Biochemist: The target is a SpoIIAA-like protein from Planctomycetia: MADEIDVTIDEDLVEVHATGKLTRQMYEDHMPRLNEVIDKYGSLRILFFMKDFQGWSADGLWEDIKFESKHGGDISRLAIVGELRWHAGMAEVCNMFTSATVKYFDPGDLEVAREWIAADPK

The starting binder is a nanobody, numbered sequentially along its chain: QVQLVESGGGLVQAEGSLRLSCLVSGDIFSKALKGWYRQAPGKQREFVARIFVNGIKEYADSVRGRFTISKDNSKKTLYLQMGSLQPEDTAVYYCRLKRHGTYWGQGTQVTVSS

Structural biologist: However plausible they seem, all structures and binding effects here are computed, not measured.

Biochemist: Would you expect H100N to loosen this binder's hold on the target?

Structural biologist: No, it is predicted to tighten it. In CDR3, His100 hydrogen-bonds to the backbone of target Gly73. Asn100 instead hydrogen-bonds to target Ser76 and Arg77, which suits a compact amide that can both donate and accept. The binder also shifts, bringing its Leu33 against target Tyr41 and its Arg96 into a salt bridge with target Glu11. This candidate becomes the template for further mutations.

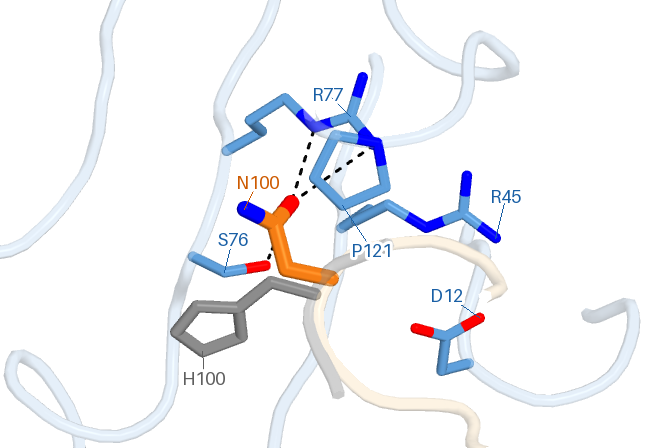
H100N near target Ser76 and Arg77, with the old side chain gray, the new one orange and target residues blue. Each close-up shows one of several predicted models, with close polar atoms joined by dashes; some don't hold up in repeat predictions, and the text doesn't count them.

Biochemist: Can the R99T variant out-bind the template?

Structural biologist: No, it falls short in the prediction. Arg99 in CDR3 hydrogen-bonds to the backbone of target Gly42, whereas Thr99 makes a backbone hydrogen bond with target Ser43. The pose moves, and binder Leu33 and Val53 both leave target Tyr41. That lost packing may outweigh a new salt bridge from binder Lys98 to target Asp120.

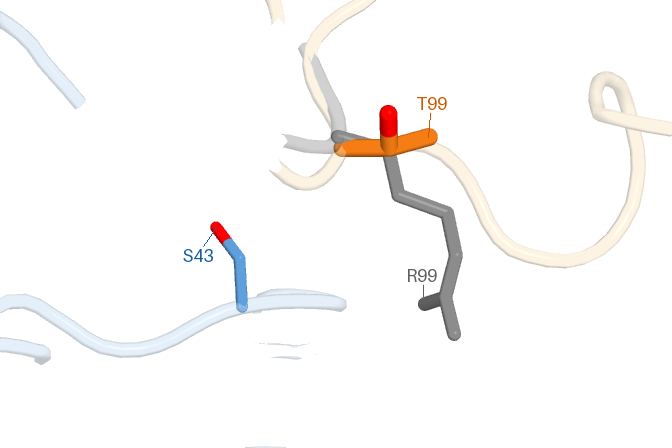
R99T beside target Ser43.

Biochemist: Suppose I say K98S+N100S would impair recognition of the target. True?

Structural biologist: True, predicted recognition is badly impaired, and no reliable complex emerges. In the template, Lys98 forms salt bridges with target Glu11 and Asp12, while Asn100 holds target Ser76 and Arg77. Serines may be too short to substitute, but I can't divide the blame.

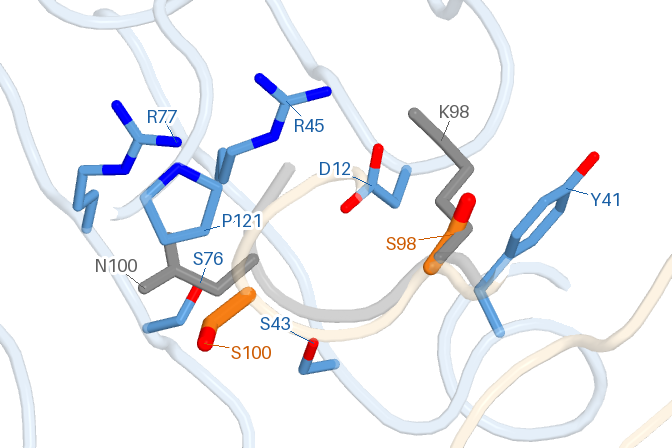
K98S+N100S with target Asp12, Tyr41, Ser76 and Arg77.

Biochemist: Would you expect F52L+G101D to weaken the hold?

Structural biologist: Yes, the modelled hold is much weaker, with no trustworthy pose. Phe52 in CDR2 lies against target Lys40 and Tyr41, and leucine lacks its flat aromatic face. Gly101 in CDR3 grazes a charged patch including target Asp12 and Asp120, where another acid could be repelled. Either mutation might be responsible.

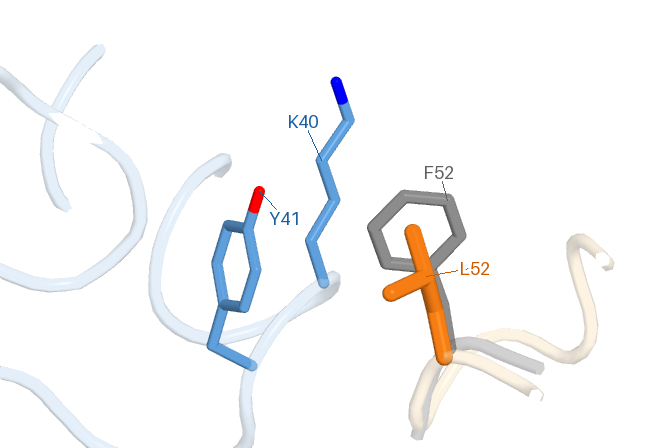
F52L beside target Lys40 and Tyr41.

Biochemist: Can F52Q+N100Y beat the template?

Structural biologist: No, it is predicted to fall far short, and its placement is uncertain. Glutamine replaces the ring against target Lys40 and Tyr41 with a flexible polar chain, while tyrosine puts a bulky ring where asparagine bonds to target Ser76 and Arg77. Both could plausibly hurt.

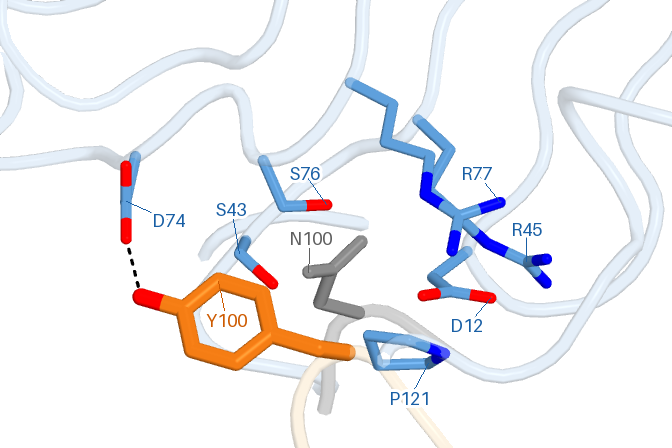
N100Y near target Ser76 and Arg77.

Biochemist: G101D alone would impair recognition. True?

Structural biologist: True, and severely, according to the prediction. Asp101 only brushes target Pro121. Binder Arg99 gains a backbone hydrogen bond with target Ser43, but Arg96 loses its salt bridge to target Glu11, and Val53 comes off target Lys40. I infer that the side chain disturbs how the whole binder sits. This mutation could account for the F52L+G101D result without any help from leucine.

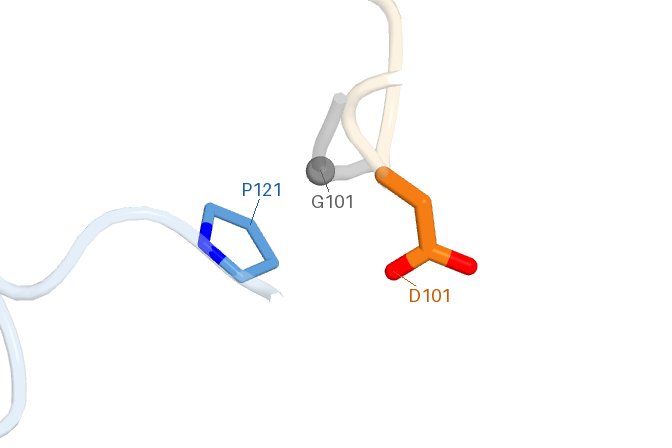
G101D beside target Pro121.

Biochemist: Would you expect N54P to loosen the binder's grip?

Structural biologist: Yes, the computed grip loosens greatly, leaving no dependable pose. Asn54 in CDR2 hydrogen-bonds to target Asp39 and rests against it and Lys40, at the end of a helix. Proline has neither a polar side chain nor a backbone NH, and its rigidity may also distort the loop.

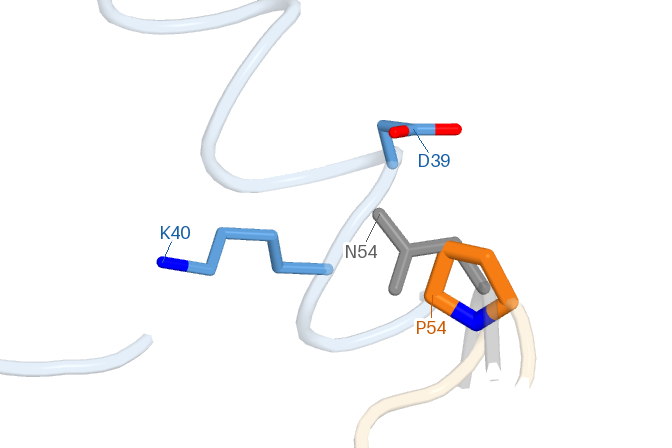
N54P with target Asp39 and Lys40.

Biochemist: Can the L33R variant bind more tightly than the template?

Structural biologist: No, its predicted binding is weaker. This CDR1 position contacts target Tyr41 with either residue. However, binder Arg96 and Lys98 both lose their salt bridges to target Glu11, though Lys98 picks up target Asp120. Another long, positive side chain may unsettle those basic residues.

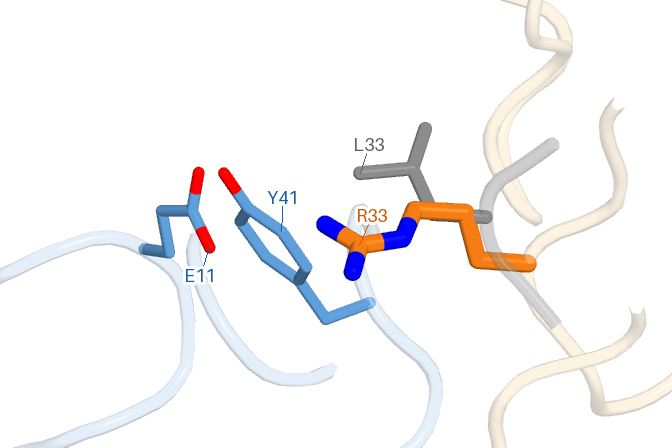
L33R with target Glu11 and Tyr41.

Biochemist: My claim is that K98N would impair recognition. Is it true?

Structural biologist: Not true; predicted recognition improves. Lys98 pairs with target Glu11 and Asp12 and touches Tyr41, but it also sits near the target's positive Arg45. Neutral Asn98 trades those contacts for a hydrogen bond to Glu11. Escaping the repulsion while keeping a polar link may be worth more than the salt bridges. The template now carries K98N+H100N.

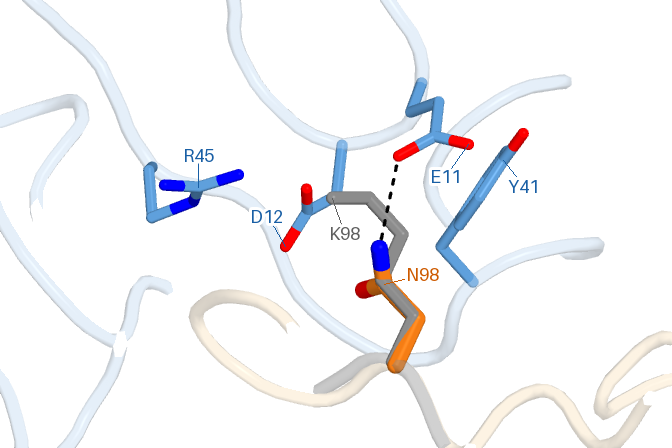
K98N among target Glu11, Asp12, Tyr41 and Arg45.

Biochemist: Would you expect V53I+N98K to loosen the hold?

Structural biologist: Yes, by a wide margin in the prediction. Ile53 keeps valine's backbone hydrogen bond with target Lys40 and the same packing partners. Lys98 restores the salt bridges, along with the like charge near target Arg45. Lysine is already the less favored residue there; the larger isoleucine may add a cost, but its contacts don't show one.

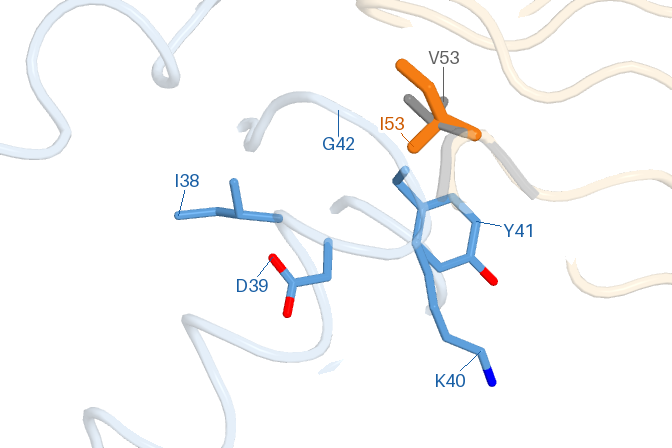
V53I against target Lys40, Tyr41 and Gly42.

Biochemist: Can K31V+F52Y out-bind the template?

Structural biologist: No, it is predicted to do far worse, and no convincing pose appears. Lys31 in CDR1 scarcely reaches target Tyr41, and tyrosine only adds a hydroxyl to the ring lying on target Lys40 and Tyr41. The template's contacts don't explain so large a drop.

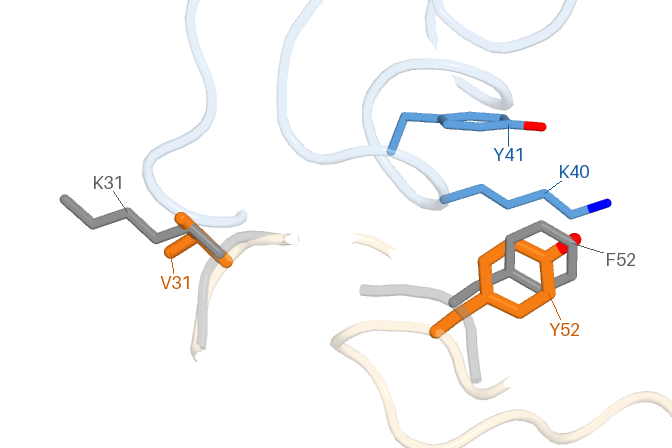
K31V+F52Y near target Lys40 and Tyr41.

Biochemist: L33A+F52Y would impair recognition. True or false?

Structural biologist: False; recognition is expected to improve. Ala33 still touches target Tyr41, and Tyr52 still covers target Lys40 and Tyr41. Binder Asn98 now meets Tyr41 as well, while Val53 leaves target Gly42. Perhaps the small alanine makes room for a closer fit, but neither mutation can take the credit alone. Tyr52 is evidently acceptable alongside Ala33 and Lys31. Both mutations join the template.

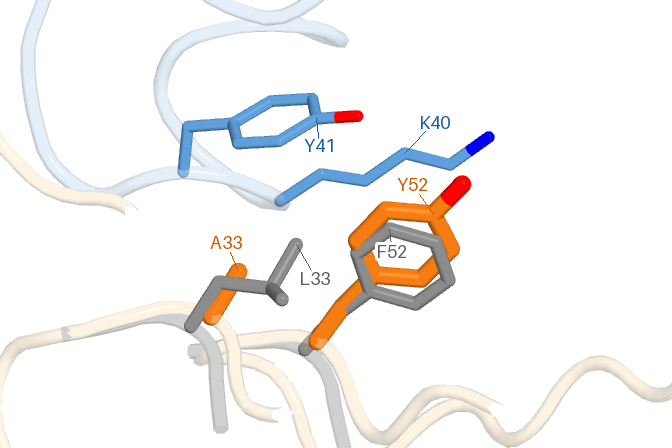
L33A+F52Y against target Lys40 and Tyr41.

Biochemist: Would you expect V53T to slacken the hold?

Structural biologist: Yes, sharply in the prediction, and the binder finds no credible position. Val53 bonds backbone to backbone with target Lys40 and nestles against it and Tyr41. Threonine has nearly the same shape but swaps a methyl for a hydroxyl, which may be costly to bury without a hydrogen-bond partner.

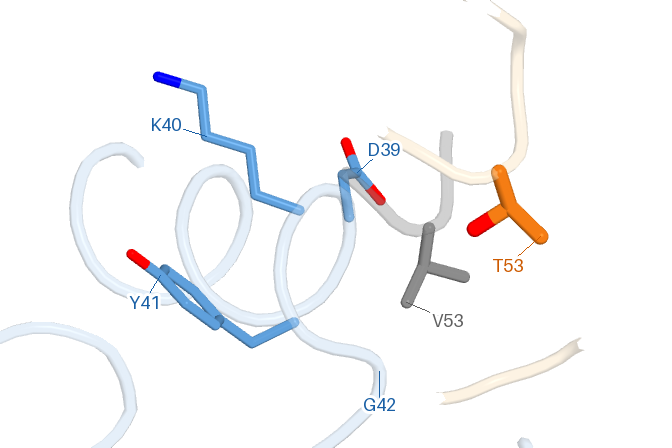
V53T near target Lys40 and Tyr41.

Biochemist: Can the G101L variant outdo the template?

Structural biologist: No, it trails far behind in predicted binding, without a reliable pose. Gly101 lies just within reach of target Asp12, Arg45, Arg77, Asp120 and Pro121. Since neutral leucine fares badly as aspartate does, charge alone is an unlikely explanation. There may simply be no room for a side chain.

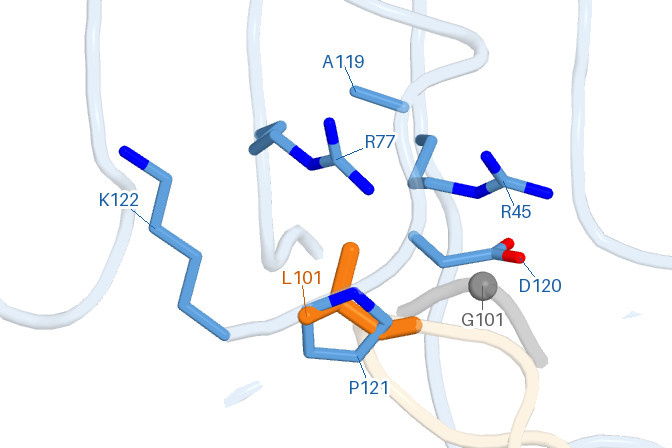
G101L near target Arg45, Arg77, Asp120 and Pro121.

Biochemist: Say Y52W would impair recognition. Does that hold?

Structural biologist: It does; modelled recognition suffers heavily, and the complex becomes uncertain. Tryptophan is aromatic too, but its double ring may be too broad for the space Tyr52 fills against target Lys40 and Tyr41.

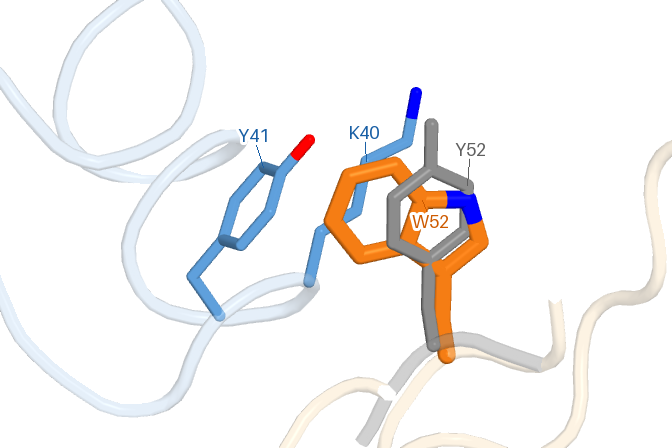
Y52W with target Lys40 and Tyr41.

Biochemist: Would you expect G101P to loosen the hold?

Structural biologist: Yes, the predicted loss is large, again with no trustworthy pose. Proline adds bulk near target Asp120 and Pro121 and locks the backbone. Together with aspartate and leucine, it suggests that CDR3 needs glycine's small size here, or backbone angles that other residues adopt poorly.

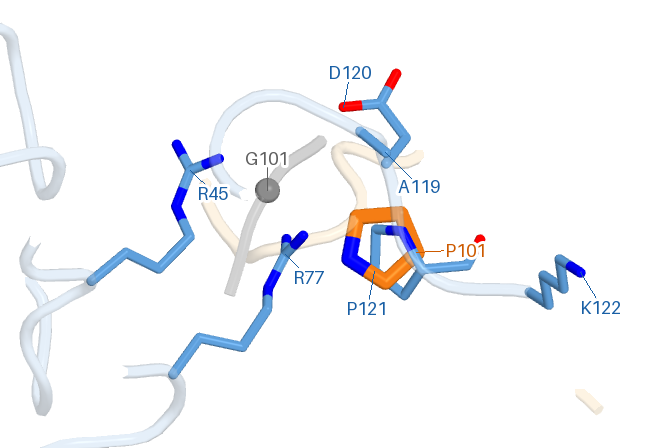
G101P near target Arg77, Asp120 and Pro121.

Biochemist: Can N100W+T102Y out-bind the template?

Structural biologist: No, it falls well short in the prediction. Trp100 hydrogen-bonds to target Ser43 but gives up asparagine's side-chain bonds to Ser76 and Arg77 and its backbone bond to Asp12. Tyr102, also in CDR3, keeps threonine's backbone bond to target Asp120 and adds a hydrogen bond to Glu11. Farther away, binder Asn54 loses its backbone bond with target Asp39. The new contacts apparently don't compensate, though I can't separate the two mutations.

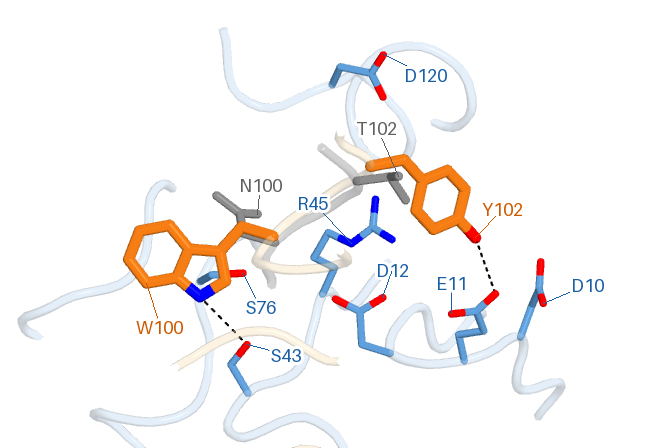
N100W+T102Y with target Glu11, Ser43, Ser76 and Asp120.

Biochemist: N98K+N100H would impair recognition. True?

Structural biologist: True, predicted recognition drops steeply. Both positions revert to their starting residues. Lys98 regains its salt bridges but again approaches target Arg45, and His100 bonds to target Ser76 while losing asparagine's links to Arg77 and Asp12. That agrees with the earlier gain from each asparagine alone.

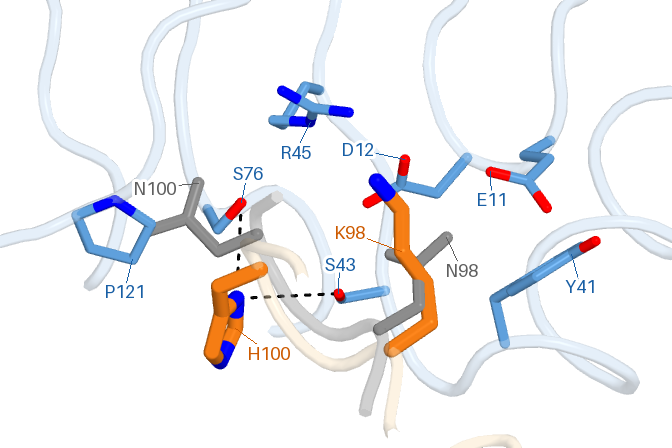
N98K+N100H with target Glu11, Asp12, Arg45 and Ser76.

Biochemist: Would you expect R99T+N100S to weaken the binder's hold?

Structural biologist: Yes, the computed hold is far weaker. Arg99 only skims the target in this template, and Thr99 gains a hydrogen bond to target Ser43. Ser100 keeps the backbone bonds and the link to target Ser76, but loses the side-chain bond to Arg77 and the packing on both residues. Serine may be too short, although R99T is also unfavorable alone in an earlier template.

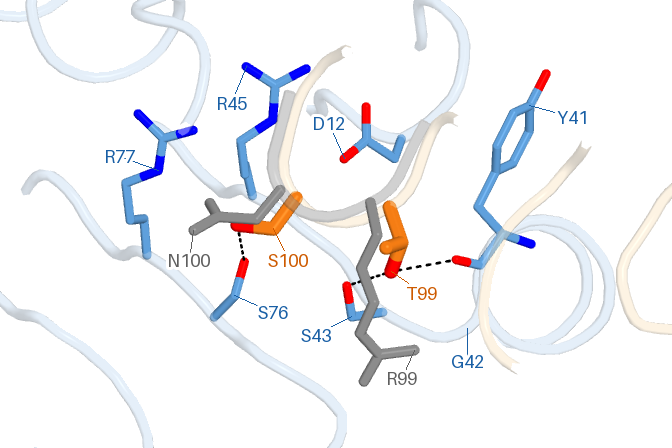
R99T+N100S with target Ser43, Ser76 and Arg77.

Biochemist: Which design comes out best overall?

Structural biologist: The one carrying L33A+F52Y+K98N+H100N, which has a confidently modelled interface and is predicted to bind far better than the starting nanobody: QVQLVESGGGLVQAEGSLRLSCLVSGDIFSKAAKGWYRQAPGKQREFVARIYVNGIKEYADSVRGRFTISKDNSKKTLYLQMGSLQPEDTAVYYCRLNRNGTYWGQGTQVTVSS

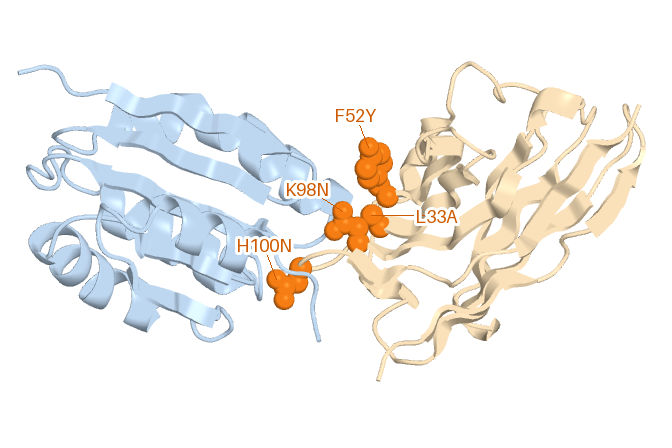
The whole final complex, with the target pale blue, the binder pale orange and side chains that differ from the start as orange spheres.

Biochemist: So what does this target want from a binder?

Structural biologist: Around the target's helix end, Asp39 to Tyr41, the predictions favor a close fit: a single aromatic ring at binder position 52, nonpolar Val53, and Asn54, with the latter two bonding backbone to backbone with the target. Tyr52 does best paired with a small Ala33.

On the neighboring charged surface, they favor compact, neutral hydrogen bonders. Binder Asn98 reaches target Glu11 without placing a positive charge by Arg45, and Asn100 ties together target Asp12, Ser76 and Arg77. Binder Arg50 and Arg96 supply the salt bridges to Glu11, while Thr102 and Tyr103 meet target Asp120 and Pro121.

They also favor keeping binder Arg99 and especially Gly101, despite their sparse contacts. They disfavor arginine at 33, tryptophan at 52, threonine at 53, proline at 54 and lysine at 98, and no candidate with a ring or a serine at 100 matches its asparagine counterpart.